# Antibody mutations against the McjB C-terminal domain

The target is the microcin J25-processing protein McjB C-terminal domain-containing protein from Sphingomonas.

Target sequence (residues cited without a prefix): MSPKTAPRLEDFALFAEACAALTLASLAVRFWPFRWIVASTRIGAGRQTALDPAPIALAVRRASRRLPWRIVCFQEGLATHWMLRGRGGAAQLHYGVRSDADRLSAHVWVSLWGQPVIGEEQADPHRCVATFPTPPLDA

Starting Fv (heavy chain HC and light chain LC, each numbered sequentially): VH: QVQLVQSGAEVKKPGASVKVSCKASGYTFTSFLMHWVRQAPGQGLEWMGYIYPLLGRTKYNEKFKGKATMTSDTSASTAYMELSSLRSDDTAVYYCARTVIWEDALDYWGQGTTVTVSS VL: DIVMTQSPSTLSASVGDRVTITCKASQSIYNELAWYQQKPGKAPKLLISDATSLESGVPSRFSGSGSGTEFTLTISSLQPDDFATYFCQQESQDPLTFGQGTKLEIK

Predicted structure:
């Protein structure tokens, strides 16, 4: 089709949404009780069967680099999770830990239908200790 | 129409410093990142870092920390890059290039500034 | 640092040929890849962003494809103006890195 003549409007819209989601995630990580964060991972019905997560992950990575405060994997993961869930994607947010020279480090990553979306580059050295939303017990 | 006009070629001795300018026009200067990219003779492109003029934030390639200092003057719509303690291997063409903050590609480039360091 | 490897380093072709240049990333960069054209003595010119999005004013004979770690730039029918050096660049993480370049020469 036609070449782009200006920055794409859909890229701007996703960037703006990612900025808002990262801002909210940053506030949530600082001020919310953990139970509220866990509850927020259940938004949306999760019924969408065709969703491309790549533009969303890209928008979150772009916004993370631009926002003026420190954004770490937890805020990136949470924002991405919310944006996918808001579109009906059955995304899962994974929390993992590793022991490193007697220090415990944590990492967050997101998958959609078992496929990595964001944060997977550093997931391997971490043992996953929680996934949100929590899988049903009778599954 | 977007333009990035860079300062003219410089010839310097080792140990000197140089300040390259990049004057922007045709867009809102503070809404874009300004990157600096170098190209040594016969070589490829090497990203040096950027400045975000709205916030005064800089991000440097670790290779150029201590070598390059990026600043801007928003009232003049001009970005600057200063190279200190010049060595012969700093001989290169230095480009400024912009990116809109919600995209990643370097959509407009300055014409380049040749910096030659020789004894 | 993400290493970007282009192939071939030099490509000889004739006007009218279809040419393909490949860029490989050392880890997944999703679709966060740009292609640039550089003629001698001039600044690079952005051709393609986000792996496939053609920039304004770039002829439709240029196209990009790929995702993850492997990307291609294709010129469907080579024109005299297309003889230049082409670079890929990842924008997935800092430091931003470029491929080493592919010089497209007249046969």
């Amino acid at each position: 089709m036609s070449p782009k003549t200006a920055p794409r409007l859909e890229d701007f819209a996703l960037f703006a949404e990612a900025c808002a989601a990262l801002t909210l995630a940053s506030l949530a990580v600082r001020f919310w009780p953990f139970r509220w964060i866990v509850a927020s991972t259940r938004i949306g019905a999760g019924r969408q069967t065709a969703l491309d997560p790549a533009p969303i992950a890209l928008a979150v990575r772009r916004a993370s680099r631009r926002l003026p405060w420190r954004i770490v994997c937890f805020q990136e993961g949470l924002a991405t999770h919310w944006m996918l869930r808001g579109r009906g994607g059955a995304a899962q947010l994974h929390y993992g830990v590793r022991s490193d020279a007697d220090r415990l480090s944590a990492h967050v990553w997101v998958s959609l239908w078992g496929q990595p979306v964001i944060g997977e580059e550093q997931a391997d050295p971490h043992r996953c200790v929680a996934t949100f939303p929590t899988p049903p017990l009778d599954a | 129409q977007v333009q990035l006009v860079q300062s003219g070629a410089e010839v310097k001795k080792p140990g000197a410093s140089v300040k390259v300018s990049c004057k922007a026009s045709g867009y809102t200067f503070t809404s874009f990142l300004m990157h600096w990219v170098r190209q040594a003779p016969g070589q490829g492109l090497e990203w040096m870092g950027y400045i975000y003029p709205l916030l005064g934030r800089t991000k440097y390639n670790e290779k150029f920390k201590g070598k390059a200092t990026m600043t801007s003057d928003t009232s003049a719509s001009t970005a600057y890059m200063e190279l200190s303690s010049l060595r012969s291997d700093d001989t290169a063409v230095y480009y400024c290039a912009r990116t809109v903050i919600w995209e990643d590609a370097l959509d407009y480039w300055g014409q380049g500034t040749t910096v030659t360091v020789s004894s | 640092d993400i290493v970007m490897t282009q192939s071939p380093s030099t490509l000889s072709a004739s006007v009218g040929d279809r040419v393909t240049i490949t860029c490989k990333a050392s880890q997944s960069i999703y679709n966060e890849l740009a292609w640039y054209q550089q003629k001698p003595g001039k600044a690079p010119k952005l051709l393609i962003s986000d792996a496939t999005s053609l920039e304004s004013g770039v002829p439709s004979r240029f196209s990009g494809s790929g995702s993850g770690t492997e990307f291609t730039l294709t010129i469907s029918s080579l024109q005299p103006d297309d003889f230049a050096t082409y670079f890929c660049q990842q924008e997935s993480q800092d430091p931003l890195t470029f491929g080493q370049g592919t010089k497209l020469e007249i046969k």

All structures and binding outcomes here are computer predictions, not measurements.

## Round 1: HC I101D, LC D50E, LC E91D

Claim: this variant should bind better than the starting baseline. Agree or disagree?

Prediction: Disagree; it binds worse. In the baseline, HC I101 rests against target F15, LC D50 pairs with R8, and LC E91 grazes R65. The variant cannot be placed reliably, so its contacts are unknown. Putting a charge against hydrophobic F15 is one plausible cost.

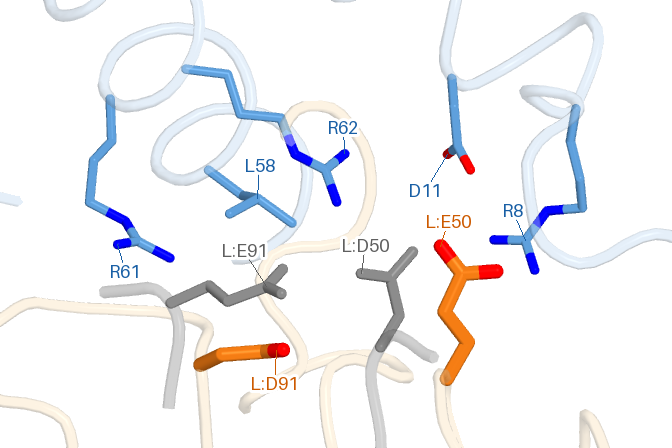
LC D50E and LC E91D near R8, D11, R61 and R62, with old side chains gray, new ones orange and target residues blue. Throughout, dashed lines are the polar contacts of just the one model drawn; the description keeps to bonds found in a majority of the models.

## Round 2: HC V100A, LC S92D

Should I expect this pair to boost binding?

Prediction: No, expect little change. HC A100 still touches P7, while LC D92 keeps the backbone hydrogen bond to R65 and adds a salt bridge to R61. The contacts do not explain why this brings no gain. The baseline stays.

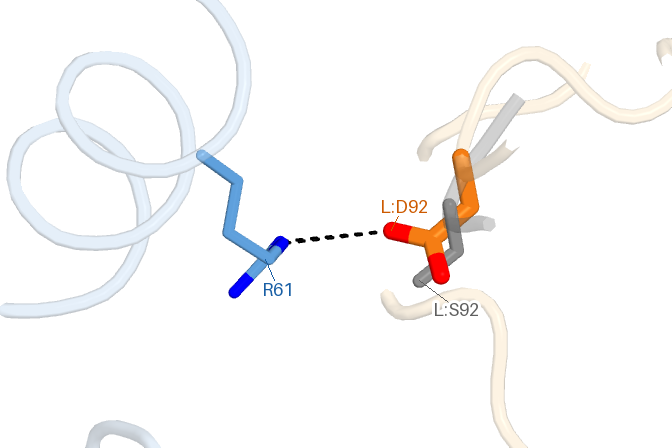
LC S92D beside target R61.

## Round 3: HC W102Y, LC S28H, LC E91G

Do these mutations strengthen the modelled hold on the target?

Prediction: Yes, greatly, and this becomes the baseline. HC Y102 fills tryptophan's place against P7, D11, F12 and F15. LC H28 reaches E121, where serine had no steady partner, and LC G91 gains a backbone hydrogen bond to R65. HC L33 and HC I101 settle against R66, while LC D50 loses both its R8 salt bridge and its unfavorable closeness to D11. Removing the glutamate side chain may let the loops sit closer, but no mutation can be credited alone.

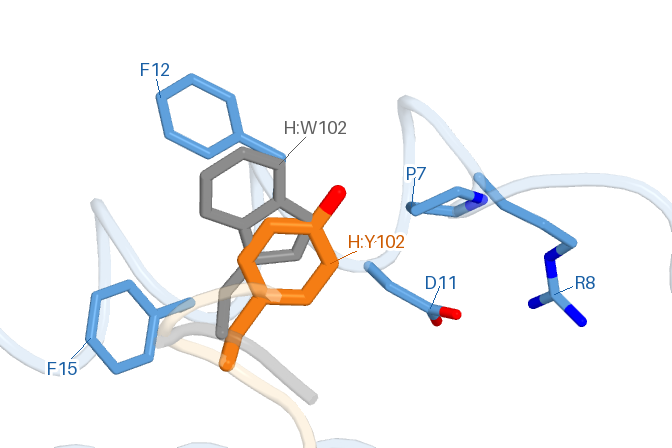
HC W102Y among target P7, R8, D11, F12 and F15.

## Round 4: HC S31D, LC S92E

Could these mutations raise the predicted affinity?

Prediction: Yes, they likely do, and both join the baseline. HC D31 touches P7, where serine made no steady contact. LC S92 only brushed R65; glutamate bonds to it through the backbone, forms a salt bridge with R61 and hydrogen-bonds to Q122. Its length may let it span partners that aspartate did not. LC H28 and LC Y30 also engage Q122, although LC Y30 leaves E121 and LC E32 loses its R61 salt bridge.

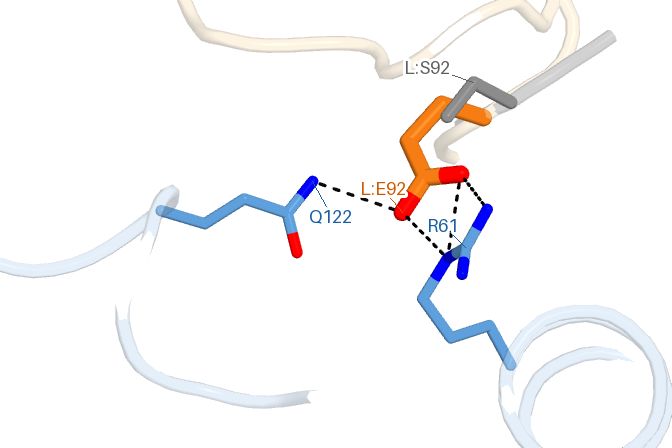
LC S92E with target R61 and Q122.

## Round 5: LC Y30E, LC E92S

Does this pair improve complementarity at the modelled interface?

Prediction: No, binding worsens sharply. LC E30 trades tyrosine's packing against R61 and Q122 for a salt bridge to R61. LC S92 gives up glutamate's network, and LC H28 loses its Q122 bond. One new charge pair apparently cannot replace all that.

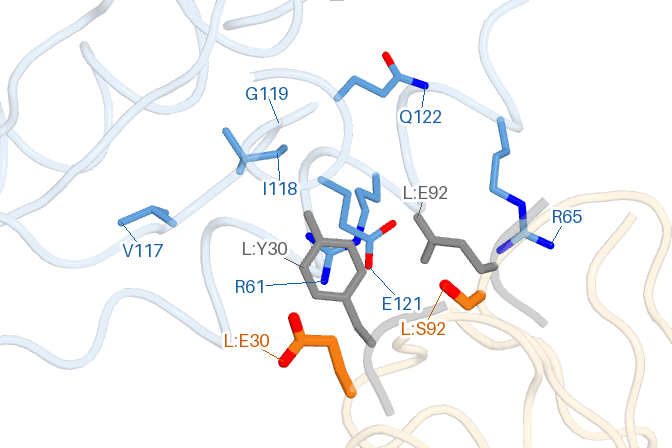
LC Y30E and LC E92S near target R61, R65, E121 and Q122.

## Round 6: HC L33Y, HC Y102I

Claim: this variant should be a better binder than the baseline. Agree or disagree?

Prediction: Disagree; it binds worse. HC Y33 meets R66 as leucine did. HC I102 keeps tyrosine's packing partners but has no hydroxyl to bond with the R8 backbone. Next door, HC I101 shifts its packing from F15 and R66 to F12. The missing bond and the rearrangement may both contribute.

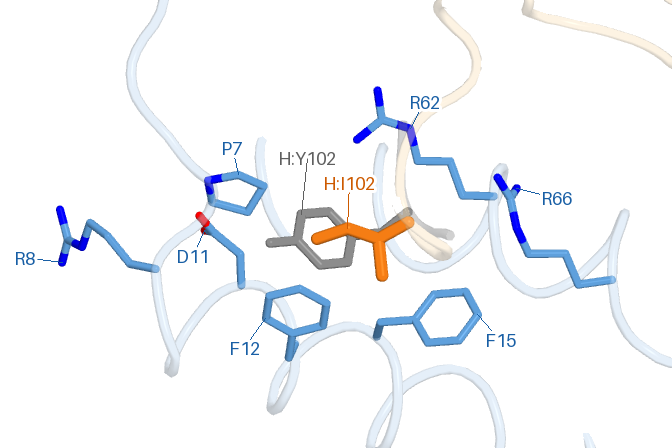
HC Y102I among target P7, R8, D11, F12 and F15.

## Round 7: HC Y102W, LC E92A

Should I expect tighter binding from these two mutations?

Prediction: No, expect a steep decline. HC W102 covers the same patch as tyrosine but lacks the bond to the R8 backbone. LC A92 loses R61 and Q122 and only skims R65. With the aromatic packing preserved, the lost polar contacts are the likely cost.

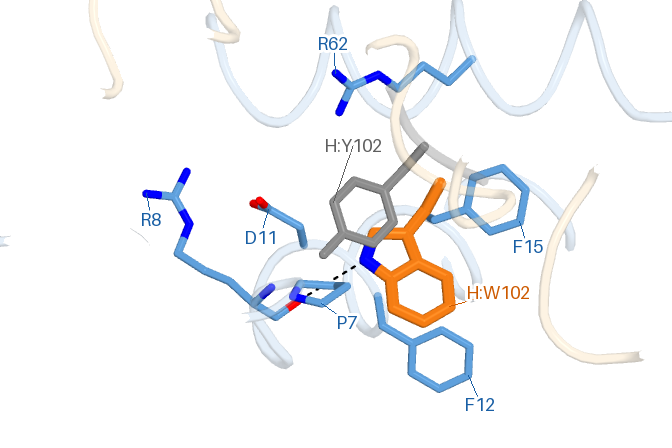
HC Y102W with target P7, R8, D11, F12, F15 and R62.

## Round 8: LC H28S, LC E92A

Does this pair strengthen the antibody's predicted grip?

Prediction: No, binding gets much weaker. In the baseline, LC H28 engages E121 and Q122, and LC E92 links R61, R65 and Q122. No dependable structure emerges for the variant, but shortening both side chains plausibly undoes this network.

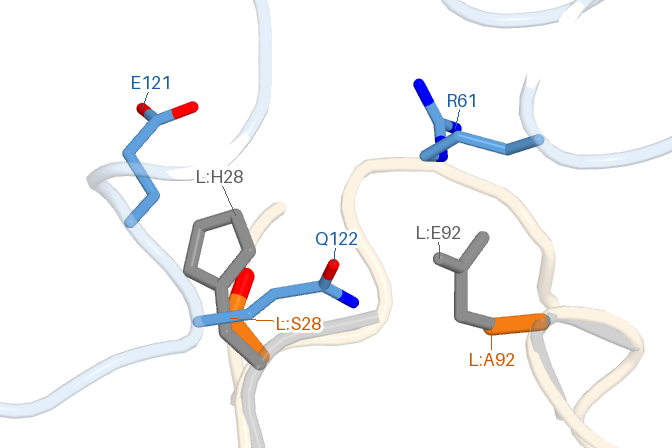
LC E92A and LC H28S laid onto the baseline pose, near target R61, E121 and Q122.

## Round 9: HC Y102W, LC H28S, LC E92A

Could the three together boost the computed affinity?

Prediction: No, they likely reduce it greatly. The binder shifts position. HC W102 lacks the R8 bond, LC S28 has no steady partner, and LC A92 keeps only the backbone bond to R65. HC L33 and HC I101 also stop packing against R66, suggesting that the disruption spreads beyond the mutated sites.

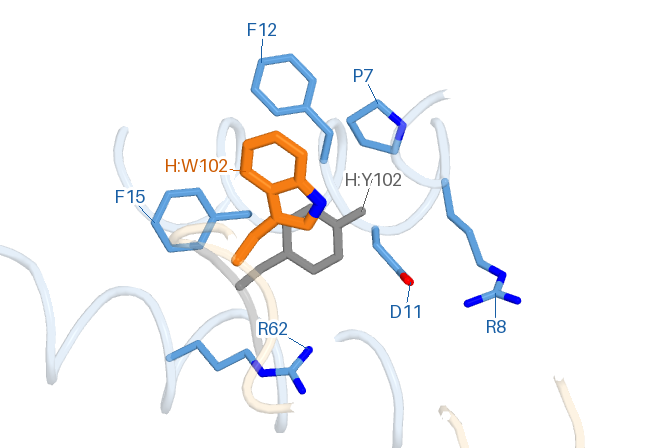
HC Y102W beside target P7, R8, D11, F12 and F15.

## Round 10: HC D31I, HC F32K

Do these neighboring mutations improve the modelled fit?

Prediction: No, binding is far worse. HC D31 and HC F32 lie along the target's N-terminal loop, from K4 to P7, and neither replacement keeps a steady contact. Lysine lacks the flat ring and may be repelled by K4. HC Y102 also loses its R8 bond.

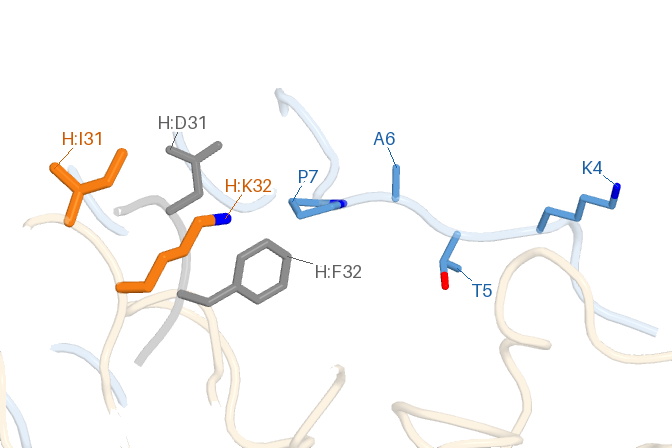
HC F32K and HC D31I along target K4, T5, A6 and P7.

## Round 11: LC Y30D, LC D94E

Claim: this variant should outperform the baseline. Agree or disagree?

Prediction: Disagree; it binds far worse. LC D30 abandons R61 and Q122 and merely grazes A54, while LC E94 preserves the R65 salt bridge. The binder moves, losing the HC K59 bond to R65 and the HC Y102 bond to R8. Removing the ring seems the likelier cause, though it is not tested alone.

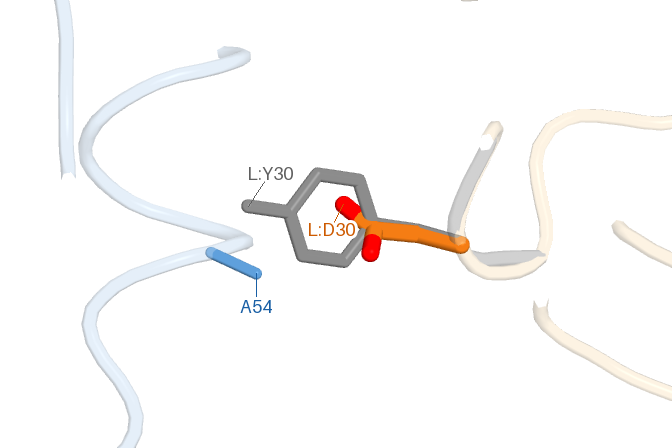
LC Y30D near target A54, with the old binder laid onto the new pose.

## Round 12: HC D31S, HC I101V

Should I expect these mutations to boost binding?

Prediction: No, expect a large drop. HC S31 loses P7, whereas HC V101 keeps isoleucine's contacts with F15 and R66, perhaps less snugly. LC H28, LC Y30 and LC E92 all lose contacts with Q122. The local changes alone do not explain so large an effect.

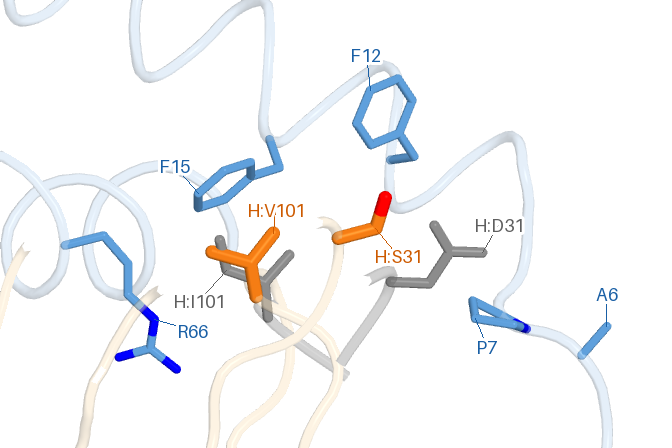
HC I101V and HC D31S with target A6, P7, F12, F15 and R66.

## Round 13: HC Y27I, HC L33N, HC Y102K

Does this trio strengthen the computed hold on the target?

Prediction: No, binding weakens greatly. The baseline sets HC Y27 against T5, HC L33 against R66, and HC Y102 against P7, D11, F12 and F15. The variant's placement is too uncertain to read contacts from. Lysine probably suits that largely hydrophobic patch poorly, despite the acidic D11.

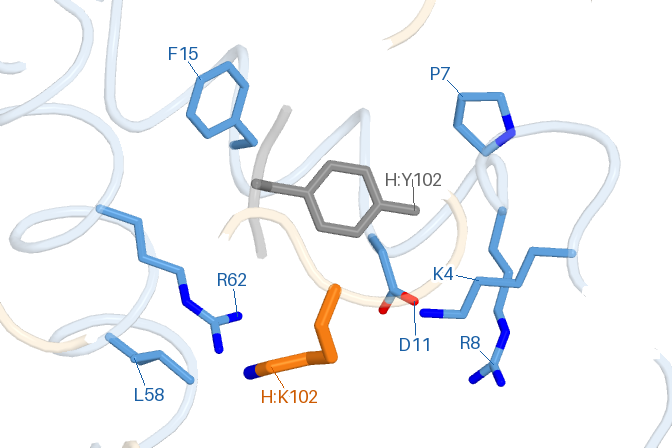
HC Y102K laid onto the baseline pose, near target P7, R8, D11 and F15.

## Round 14: HC F32T, LC Y30F

Could this pair increase the predicted affinity?

Prediction: No, it likely falls a long way. HC T32 loses the ring's contacts with K4, T5 and A6. LC F30 stays against R61 but touches E121 instead of Q122, and hydrogen bonds to Q122 and R8 disappear elsewhere. The missing HC ring, the missing LC hydroxyl or both could be responsible.

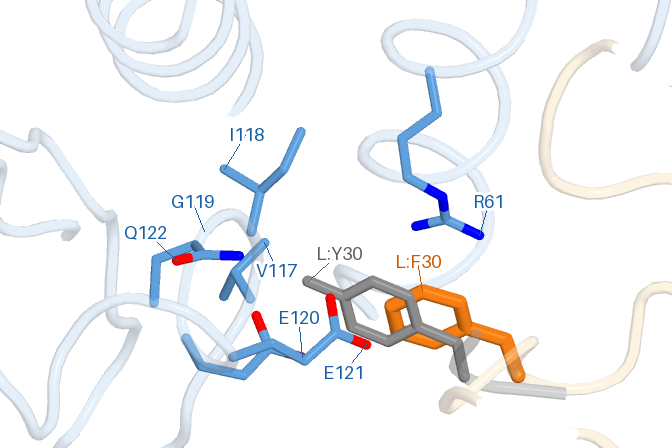
LC Y30F near target R61, E121 and Q122.

## Round 15: HC I101W, LC G91Q

Do these mutations make the modelled surfaces more complementary?

Prediction: No, binding worsens severely. HC W101 keeps F15 and the backbone bond to R66 but no longer packs against that arginine. LC Q91 retains the R65 bond. Nearby, HC Y102 loses its bonds to R8 and R62, and LC E32 its R62 salt bridge, suggesting that the added bulk displaces neighbors.

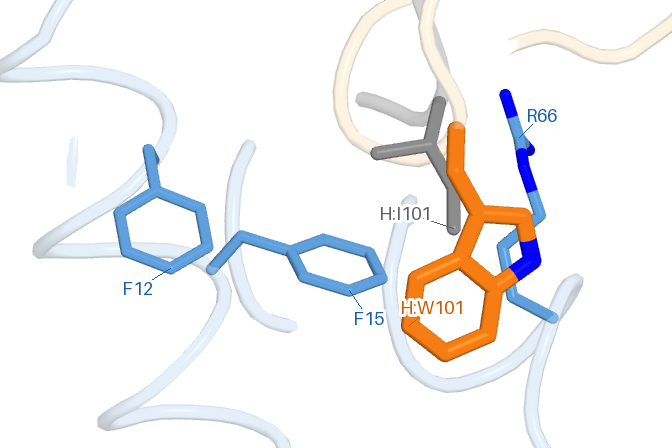
HC I101W with target F12, F15 and R66.

## Round 16: HC R57Y, LC E32Q

Claim: this variant should bind better than the baseline. Agree or disagree?

Prediction: Agree; it binds better and becomes the baseline. HC Y57 stays against P68 but gives up arginine's bond to the R66 backbone. LC Q32 keeps L58 and replaces the R62 salt bridge with a hydrogen bond. HC I101 gains F12, while HC E103 loses its K4 salt bridge. Aromatic rings pair well with proline, and removing a positive charge near an arginine-rich helix may help, but neither mutation is tested separately.

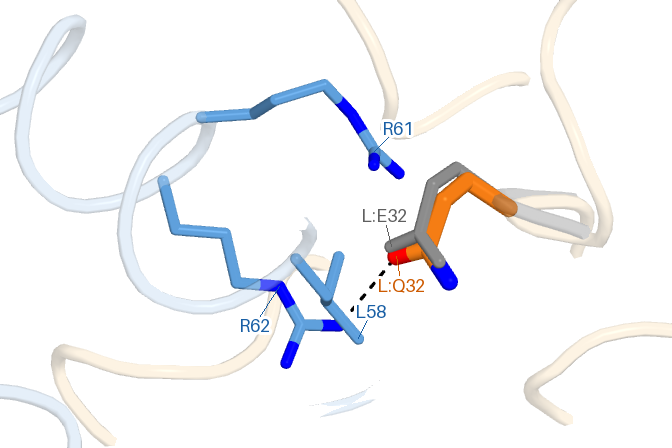
LC E32Q with target L58, R61 and R62.

## Round 17: HC F32Y, HC Y102W, LC Q32E

Should I expect a boost from these three mutations?

Prediction: No, expect a decline. HC Y32 leaves T5 and A6 and only brushes P7, while HC W102 again lacks the R8 bond. HC Y27 and HC D31 also release the N-terminal loop. LC E32 restores the R62 salt bridge, apparently too little to compensate.

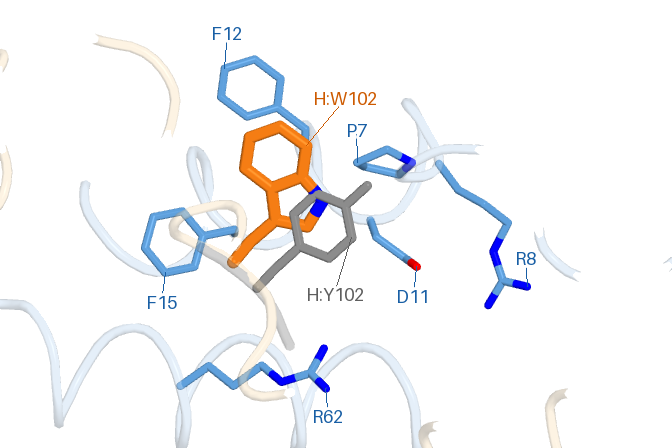
HC Y102W among target P7, R8, D11, F12 and F15.

## The final design and what the target wants

The round 16 variant is the best overall and is predicted to bind far better than the start. It carries HC S31D, HC R57Y and HC W102Y, with LC S28H, LC E32Q, LC E91G and LC S92E.

Final sequence: VH: QVQLVQSGAEVKKPGASVKVSCKASGYTFTDFLMHWVRQAPGQGLEWMGYIYPLLGYTKYNEKFKGKATMTSDTSASTAYMELSSLRSDDTAVYYCARTVIYEDALDYWGQGTTVTVSS VL: DIVMTQSPSTLSASVGDRVTITCKASQHIYNQLAWYQQKPGKAPKLLISDATSLESGVPSRFSGSGSGTEFTLTISSLQPDDFATYFCQQGEQDPLTFGQGTKLEIK

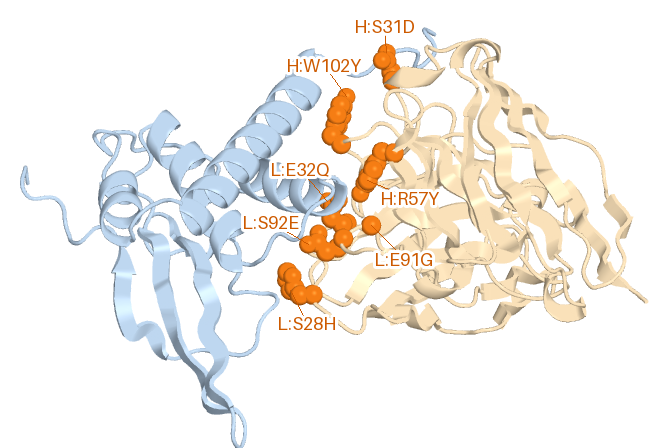
The final complex, with the target pale blue, the binder pale orange and side chains that differ from the start as orange spheres.

Because every round combines mutations, preferences at single positions are inferences.

At the patch formed by P7, F12 and F15, the predictions favor hydrophobic HC I101 beside HC Y102, which offers both a ring and a hydrogen bond to the R8 backbone. Along the N-terminal loop they favor HC Y27, HC D31 and HC F32, and against P68, aromatic HC Y57.

On the arginine-rich helix, they favor well-placed acids: HC D104 for R62, R65 and R66, LC D50 for R62, LC D94 for R65, and LC E92 linking R61 to Q122. Tiny LC G91 and neutral LC Q32 accompany these, while the rings of LC H28 and LC Y30 cover E121 and Q122.

The predictions disfavor variants that change the size or charge of HC I101, replace HC Y102, HC F32 or LC Y30, or trim LC E92 to serine or alanine. An extra salt bridge does not reliably improve predicted binding, especially when packing and hydrogen bonds are lost alongside it.